Engineer: The target is an SMI1/KNR4 family protein from bacteria, and the binder is an antibody Fv.

Target sequence: MNNYQELLPTGYQWVKKQSIFGYEPFSQLQPWYLLSEEKIFWVHKNWRTDKKILVFAQRQDCDSLAGINFDENLNEFNEIYLIQGWTPEGFEIIETYKTFWEWFKSVIDDIQEWVEVE

Starting heavy chain (HC) and light chain (LC), each numbered sequentially from its first residue: VH: EVQLVESGGGLVKPGGSLRLSCAASGFTLSNALMNWVRQAPGKGLEWVGRIGPPYPEQPTDYAAPVKGRFTISRDDSKNTLYLQMNSLKSEDTAVYYCTTRRYIYRTRTVEDYWGQGTLVTVSS VL: QSVLTQPPSVSGAPGQRVTISCTGSSSNIGGGNQVYWYQQLPGTAPKLIIYGNNRRASGVPDRFSASKSGPSASLAITGLQAEDEADYYCQSWDFSPETPRVFGTGTKVTVL

Folding the sequences together gives this model.
């Protein structure tokens, strides 16, 4: 197993420690799941791209993923990409968040939509 | 225009095998979340399994009645989803649908796409 | 295995209102997961008519509406018409990895 735990931001570590992820036993991030450790993966090692993005979360209902951008110029402040696969190239980056916490705020918006009635 | 077309259904004896295909057009299925759903004649809809965006070995989940017997895969070069069905039983008789869902963040709308289905009959 | 419970059938005269209940559990609807509704005409694939608990899909007339409360959801058809005669399924997501996408048992709507 690759040792990518040191690459994951403090916010991710805190959220994981709260046991708020995955299908089992329970996720309070519905529709979002954090990937289990064996499913976290590098985009450039698995897809036809050279983009260094570490994917750590997915939606259960569609093809949306969240990943940490490890571009050389942004190594200290890892921004989060929202990725969706419906393009001829196989994926697109549809939103960028400056921090893990900005992405997590957007997860709360998704949860609100998921739970509430308009 | 998104389109899903299933094929490969037919008559097969218990214990036999069959491979279903779902050809996709209008989008690239390599990173899509794809599902198989079946419907026995005169019965309701039943989720069979799914395959998520690829990595590491095509993350798949299966319903308990088919786990260990059915395998979902895809061929990105052909833009085609497969359902390999082994050790078929009479209770596997159903119309099989492939389906996918598109969530559009800008408008927060859902587009749900289904093929027309392919009939699998497991009978002596 | 998790399933959403629907009445097997409901009926109404043209112009009347019918409702279809969909009852789940704390592992799906009761846990806050979204509810979807499908219409299936004889011999055809299911068609999404309601998503996001109560939003109508494109082209669905406004006589179709839906609601969700606690572990239950409801689809209402007002001004019932002959073409509404079909099977209707609710659908949600379950926290179980064995049935993450759970369907209702189905309801046949008959127009008298």
């Amino acid at each position: 197993m690759n040792n990518y735990q040191e690459l994951l931001p403090t916010g991710y570590q805190w959220v994981k420690k709260q046991s708020i992820f995955g299908y089992e036993p329970f996720s309070q991030l519905q529709p979002w799941y954090l990937l289990s450790e064996e499913k976290i993966f590098w985009v450039h090692k698995n897809w036809r791209t050279d983009k260094k993005i570490l994917v750590f979360a997915q939606r259960q209902d569609c093809d949306s993923l969240a990943g940490i951008n490890f571009d050389e110029n942004l190594n200290e402040f890892n921004e989060i990409y929202l990725i969706q696969g419906w393009t001829p190239e196989g994926f697109e980056i549809i939103e960028t968040y400056k921090t893990f916490w900005e992405w997590f705020k957007s997860v709360i918006d998704d949860i609100q939509e998921w739970v509430e009635v308009e | 225009e998104v389109q899903l077309v299933e094929s490969g259904g037919g008559l097969v004896k218990p214990g036999g095998s069959l491979r279903l295909s779902c050809a996709a057009s209008g989008f690239t299925l390599s990173n899509a979340l794809m599902n198989w759903v079946r419907q026995a004649p005169g019965k309701g809809l039943e989720w069979v399994g799914r395959i998520g965006p690829p990595y590491p070995e095509q993350p798949t989940d299966y319903a308990a009645p088919v786990k260990g017997r059915f395998t979902i895969s895809r061929d990105d070069s052909k833009n085609t989803l497969y359902l390999q069905m082994n050790s078929l039983k009479s209770e596997d008789t159903a119309v099989y649908y492939c389906t996918t869902r598109r969530y559009i963040y800008r408008t927060r709308t859902v587009e749900d796409y289904w093929g027309q289905g392919t009939l699998v009959t497991v009978s002596s | 295995q998790s399933v959403l419970t629907q009445p097997p059938s409901v009926s109404g005269a043209p112009g009347q209102r019918v409702t279809i209940s969909c009852t789940g559990s704390s592992s799906n609807i009761g846990g806050g997961n979204q509810v979807y509704w499908y219409q299936q005409l004889p011999g055809t694939a299911p068609k999404l008519i309601i998503y996001g608990n109560n939003r109508r899909a494109s082209g669905v007339p406004d006589r179709f509406s839906a609601s969700k409360s606690g572990p239950s959801a409801s689809l209402a058809i007002t001004g019932l018409q002959a073409e509404d005669e079909a099977d209707y399924y609710c659908q949600s997501w379950d926290f179980s990895p064995e049935t993450p996408r759970v369907f209702g048992t189905g309801t046949k709507v008959t127009v008298l």

All structures here are computed models, and every effect on binding is an estimate from them that no experiment has tested.

The first variant combines three substitutions: HC F27->N and HC S30->V in CDR-H1, and HC Y105->K in CDR-H3. What do the old residues touch?

Analyst: HC F27 lies against the target's W86, and HC S30 has no steady target contact. HC Y105 hydrogen-bonds to the target's R59 and D110 and also touches L82 and I94. Together, the three substitutions are predicted to strengthen binding, so all three carry forward. HC N27 still touches W86, now hydrogen-bonds to its backbone, and reaches T87 and P88. HC K105 keeps L82 and forms a salt bridge with D110, while HC V30 still has no steady contact. Some contacts disappear, including the salt bridge from HC R108 to D110. A positive lysine plausibly suits acidic D110, but this variant cannot divide the credit among its three substitutions.

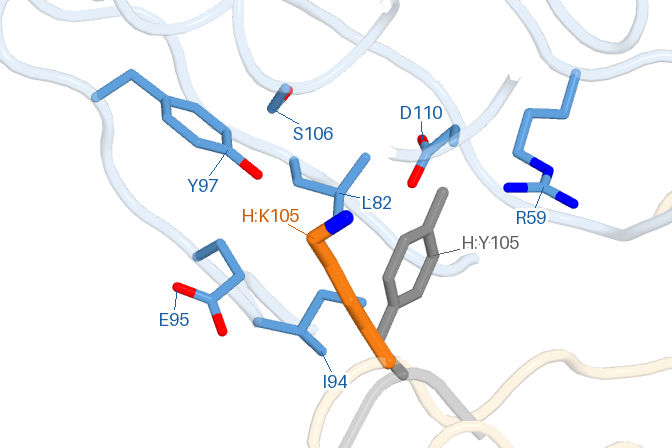
HC Y105->K, with the old side chain gray, the new one orange, and target residues including L82 and D110 blue. The close-ups each come from a single predicted structure, whose polar contacts are dashed; a bond that most other predictions lack is treated as absent in the text.

Engineer: Next is HC T28->F, also in CDR-H1. In the running best, HC T28 shares a backbone-to-backbone hydrogen bond with the target's T87 and rests against E89. Does a large aromatic ring fit there?

Analyst: The substitution is predicted to weaken binding greatly, and the running best stands. The model finds no reliable placement for the variant, so there are no new contacts to read. Phenylalanine is much bulkier than threonine, and that size may be hard to fit so close to the target's backbone.

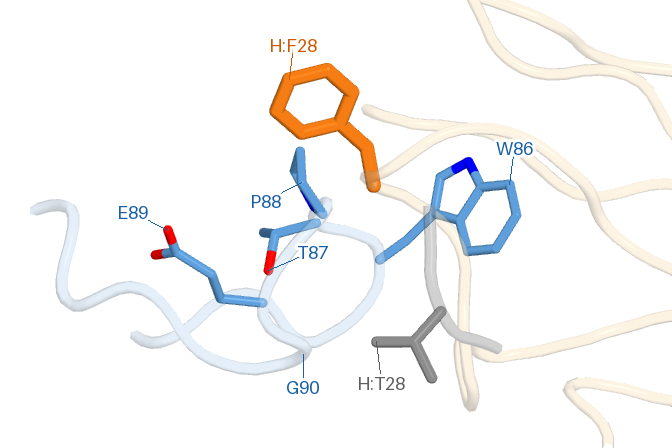
HC T28->F laid onto the earlier design's pose, near the target's W86, T87, E89 and G90.

Engineer: The following variant makes three substitutions at once: HC N31->T and HC L33->Y in CDR-H1, and LC W93->F in CDR-L3. What is at stake?

Analyst: HC N31 hydrogen-bonds to the target's W47 and to the backbone of G90, and it also touches G85. HC L33 sits against C62 and D63, and LC W93 against Q60, D61 and W114. This combination is predicted to weaken binding by a large margin and is not kept. Again the modeled pose is unreliable, so the contacts don't explain the result. One possibility is that threonine is too short to replace asparagine's polar reach, but no single substitution can be blamed.

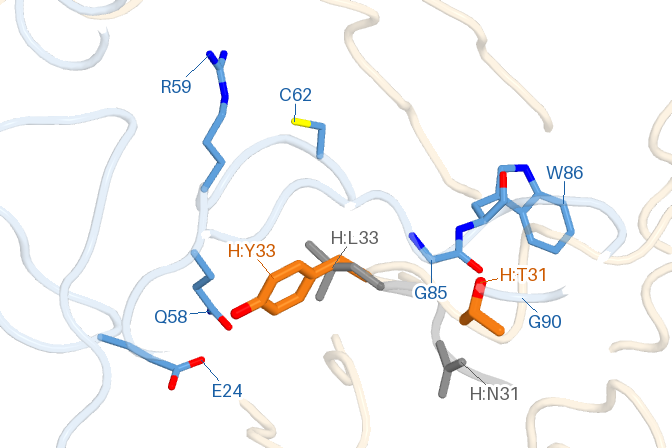
HC N31->T and HC L33->Y laid onto the earlier design's pose, near the target's C62, G85, W86 and G90.

Engineer: HC N27->F comes next. It restores the starting residue at that position while keeping HC V30 and HC K105. HC N27 currently hydrogen-bonds to the backbone of the target's W86 and touches W86, T87 and P88.

Analyst: On its own, this substitution is predicted to weaken binding severely, so HC N27 stays. HC F27 touches only W86, and HC L4, HC A24 and HC L29 all lose their contact with that tryptophan. HC T28 and HC N31 gain contact with G90, which does not make up the difference. The likely reason is that phenylalanine's side chain cannot supply the hydrogen bond that asparagine makes.

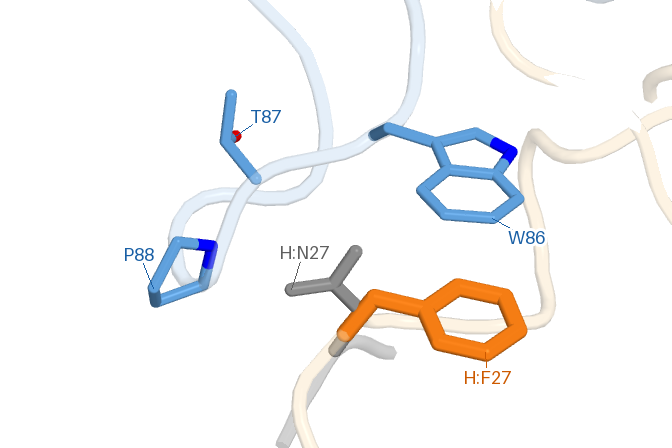
HC N27->F beside the target's W86, T87 and P88.

Engineer: Now the light chain: LC N53->M in CDR-L2. LC N53 hydrogen-bonds to the backbone of the target's E116 and rests against V117. Can a longer, greasier side chain do that job?

Analyst: Here too, the substitution is predicted to weaken binding sharply, and it is dropped. There is no dependable pose from which to list new contacts. Methionine lacks asparagine's polar amide, so the hydrogen bond to E116 probably cannot be replaced.

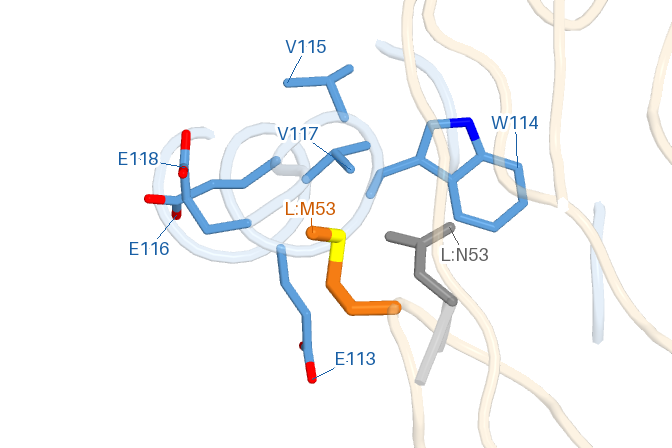
LC N53->M near the target's W114, E116 and V117.

Engineer: HC Y55->F in CDR-H2 removes a single hydroxyl. HC Y55 touches the target's K39 and F41, with no hydrogen bond seen. Does it matter?

Analyst: It is predicted to weaken binding, though less drastically than the previous substitution, and tyrosine remains. The whole pose shifts. HC F55 now meets F41, N46, W47 and W86, and HC P53 and HC P54 also move against W86. In exchange, HC V2, HC L4 and HC A24 lose their places on that tryptophan. The contacts don't show why losing one hydroxyl should cause this, although a less polar ring may simply favor a different, greasier setting.

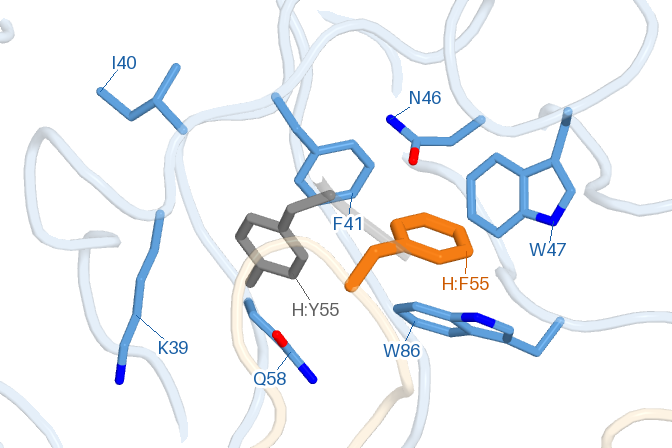
HC Y55->F near the target's K39, F41, N46, W47 and W86.

Engineer: Back to the light chain, with LC Q34->I in CDR-L1. LC Q34 hydrogen-bonds to the backbone of the target's E113 and lies against W114.

Analyst: The variant is predicted to weaken binding by a wide margin, so glutamine is retained. No trustworthy pose emerges. Isoleucine could still offer a greasy surface to W114, but it has no polar group to hydrogen-bond with E113's backbone, which is the probable cost.

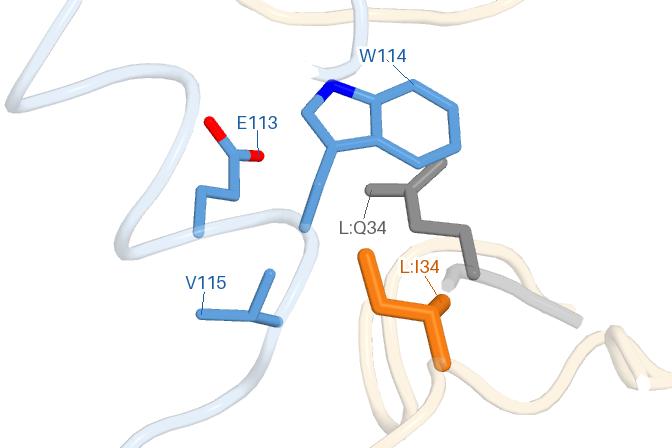
LC Q34->I near the target's E113, W114 and V115.

Engineer: HC R102->H in CDR-H3 seems to give up a lot. HC R102 forms a salt bridge with the target's E92 and hydrogen-bonds to Q84 and to the backbone of W86.

Analyst: Even so, the substitution is predicted to strengthen binding, and HC H102 joins the running best. The salt bridge to E92 is gone, but histidine hydrogen-bonds to D63 and Q84 and rests on Q84 and W86. A smaller, aromatic side chain that is still polar may suit this mixed surface better than a long arginine.

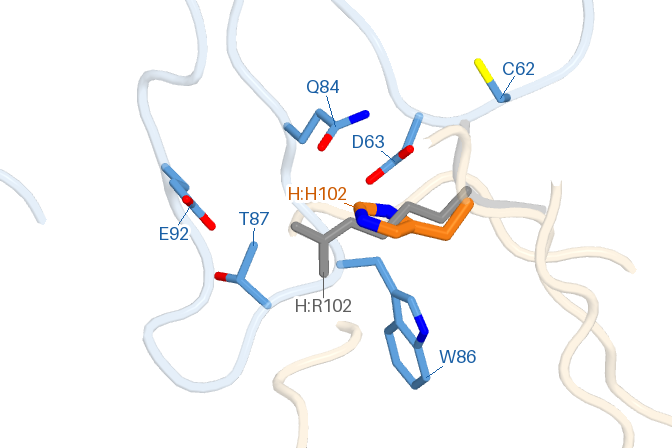
HC R102->H near the target's D63, Q84, W86 and E92.

Engineer: The next variant joins HC G26->D in CDR-H1, HC Y113->F in CDR-H3 and LC N33->D in CDR-L1. HC G26 only grazes the target's P88, HC Y113 sits on W86, and LC N33 hydrogen-bonds to W114.

Analyst: The trio is predicted to weaken binding heavily, and none of it is kept. The model gives no reliable pose for reading contacts. Two of the substitutions add negative charge, which may be unwelcome near a target surface that includes E89, E113 and E116. Still, the variant does not show which substitution does the harm.

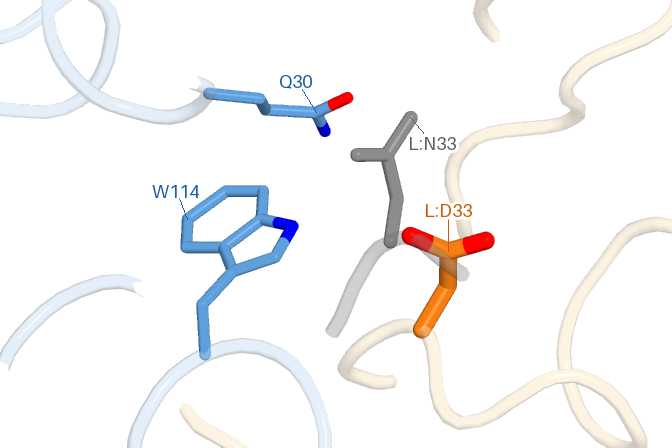
LC N33->D near the target's Q30 and W114.

Engineer: HC P54->G in CDR-H2 takes away a side chain that rests against the target's W47. Is anything left to hold on with?

Analyst: Little at that position, since HC G54 just skims F41. Yet the substitution is predicted to strengthen binding and is carried forward. Nearby, HC N31 regains G85, HC R101 meets C62, and HC H102 touches D63, though it loses its hydrogen bond to Q84. A salt bridge from HC D76 to the target's R48 also goes. Glycine is smaller and more flexible than proline, which may let neighboring residues settle better.

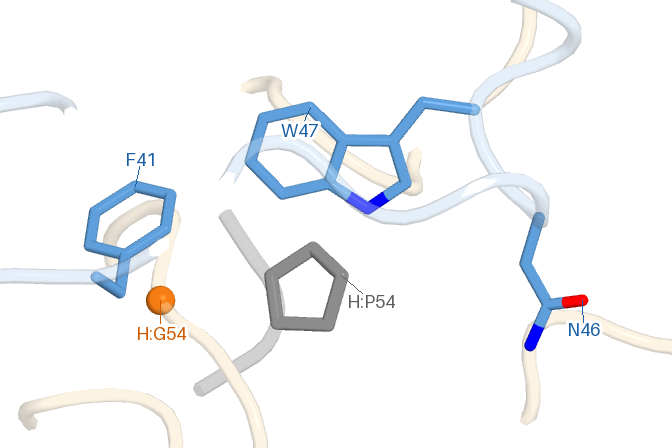
HC P54->G near the target's F41, N46 and W47.

Engineer: HC N31->F revisits a position from the earlier triple, this time alone. HC N31 touches the target's W47 and G85 and hydrogen-bonds to the backbone of G90.

Analyst: Binding is predicted to be essentially unchanged, so the running best keeps asparagine. HC F31 spreads over F41, V43, N46, W47, L65, G85, G90 and F91. Meanwhile, LC N53 and LC K68 lose their hydrogen bonds to the backbones of E116 and V115. The broad aromatic contact may be offset by the lost polar ones.

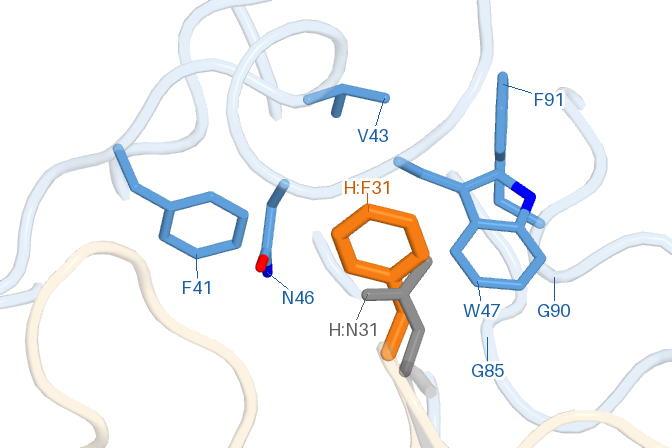
HC N31->F near the target's F41, W47, G85, G90 and F91.

Engineer: HC N27->M tests another greasy side chain where phenylalanine has already been tried. The asparagine still hydrogen-bonds to the backbone of the target's W86 and touches T87 and P88.

Analyst: Methionine is also predicted to weaken binding greatly, and asparagine stays. HC M27 touches only W86, while HC L4, HC A24 and HC T100 lose their contacts with it. HC T28 picks up hydrogen bonds to the backbones of W86 and T87, but they don't rescue the variant. As with phenylalanine, the missing polar group is the likeliest explanation.

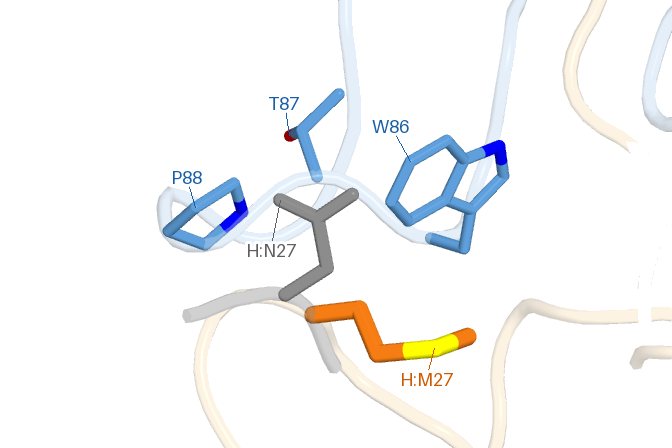
HC N27->M beside the target's W86, T87 and P88.

Engineer: HC L33->P changes another position from that earlier triple. HC L33 rests against the target's Q60 and C62.

Analyst: This one is predicted to weaken binding severely and is rejected. HC P33 touches D63 instead. HC R101 loses both its contact with C62 and its backbone-to-backbone hydrogen bond with D63, and HC N31 loses G85. Proline's rigidity may disturb the loop and its neighbors.

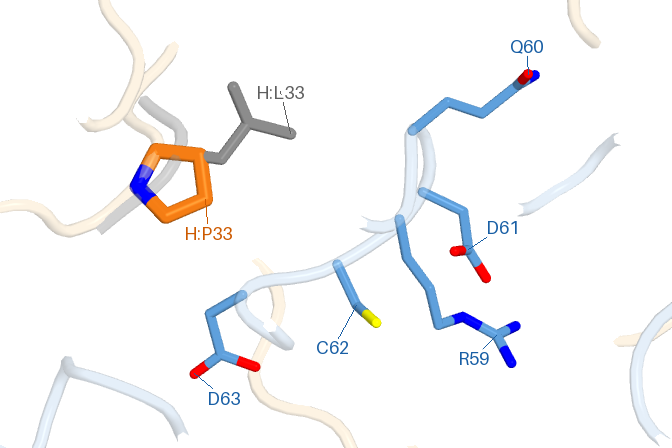
HC L33->P near the target's Q60, C62 and D63.

Engineer: LC W93->Y swaps one aromatic residue for another in CDR-L3. LC W93 lies against the target's Q60, D61 and W114.

Analyst: The prediction is for no real change in binding, so tryptophan stays. LC Y93 touches the same three residues, which suggests that either aromatic side chain can serve here.

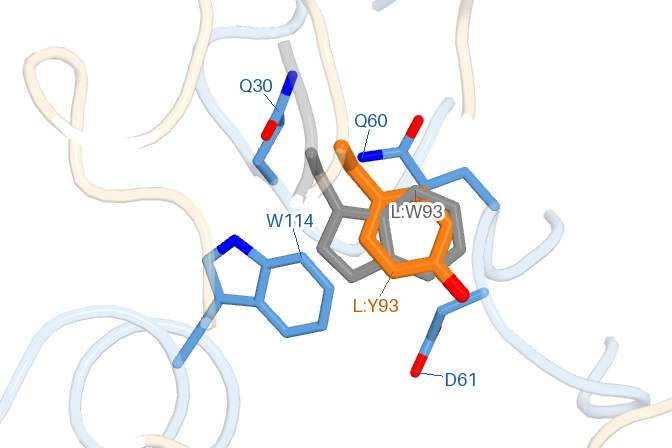
LC W93->Y near the target's Q60, D61 and W114.

Engineer: And HC Y113->F, now separated from the two aspartates? HC Y113 sits on the target's W86.

Analyst: Binding is again predicted to stay about level, and the running best is unaltered. HC F113 keeps the contact with W86, and LC R55 gains a salt bridge with E118 without visible benefit. The aromatic ring probably matters more here than the hydroxyl.

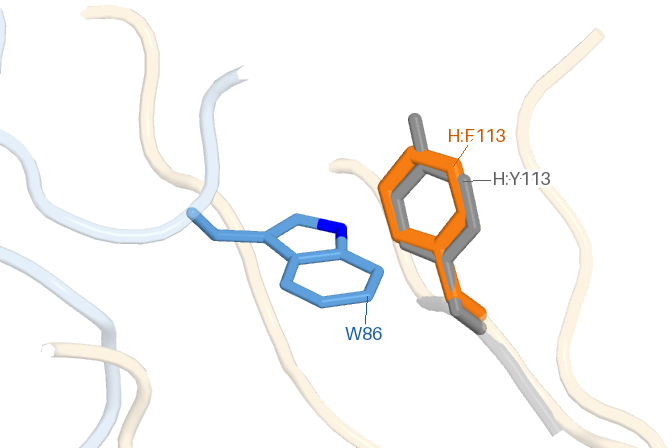
HC Y113->F beside the target's W86.

Engineer: So which design comes out on top?

Analyst: The one carrying HC F27->N, HC S30->V, HC Y105->K, HC R102->H and HC P54->G. It is predicted to bind far more strongly than the start.

Best design, heavy and light chains: VH: EVQLVESGGGLVKPGGSLRLSCAASGNTLVNALMNWVRQAPGKGLEWVGRIGPGYPEQPTDYAAPVKGRFTISRDDSKNTLYLQMNSLKSEDTAVYYCTTRHYIKRTRTVEDYWGQGTLVTVSS VL: QSVLTQPPSVSGAPGQRVTISCTGSSSNIGGGNQVYWYQQLPGTAPKLIIYGNNRRASGVPDRFSASKSGPSASLAITGLQAEDEADYYCQSWDFSPETPRVFGTGTKVTVL

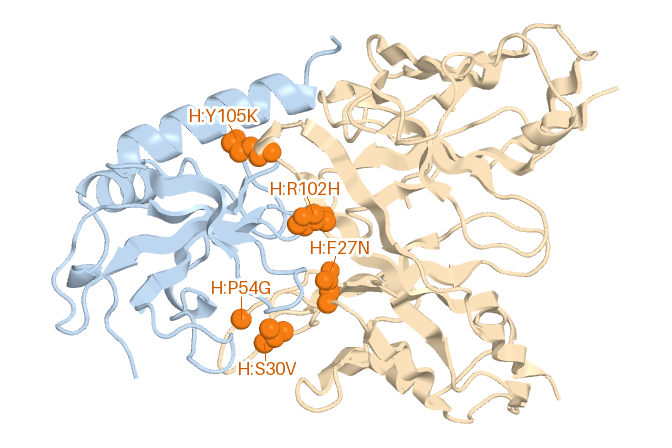
The whole complex, with the target pale blue, the binder pale orange, and the side chains that differ from the start shown as orange spheres.

Engineer: What does this target want from a binder?

Analyst: The predictions favor a heavy chain gathered around the target's W86. Position HC 27 wants a compact polar side chain: asparagine hydrogen-bonds to W86's backbone, and both greasy replacements fare far worse. HC 28 disfavors phenylalanine, HC 33 favors leucine over proline, and HC 55 favors tyrosine over phenylalanine. At HC 102, histidine does better than arginine, and at HC 54, glycine does better than proline, so more contact is not always better. HC 113 accepts either tyrosine or phenylalanine against W86.

On the acidic side, HC K105 pairs with the target's D110 and HC R108 with E113. Positive charge makes sense there, though lysine's own contribution was never isolated, nor was that of HC V30.

The light chain needs polar side chains at LC 34 and LC 53, which hydrogen-bond to the backbone near the target's C-terminal end. Isoleucine and methionine there are predicted to be costly. LC 93 wants an aromatic residue, with tryptophan and tyrosine about equal.

Some doubt remains. HC 31 tolerates phenylalanine, but threonine was tried only in a failed combination, as were tyrosine at HC 33 and phenylalanine at LC 93. The aspartates at HC 26 and LC 33 were likewise tested only together, so avoiding added negative charge there is a sensible caution, not a settled rule.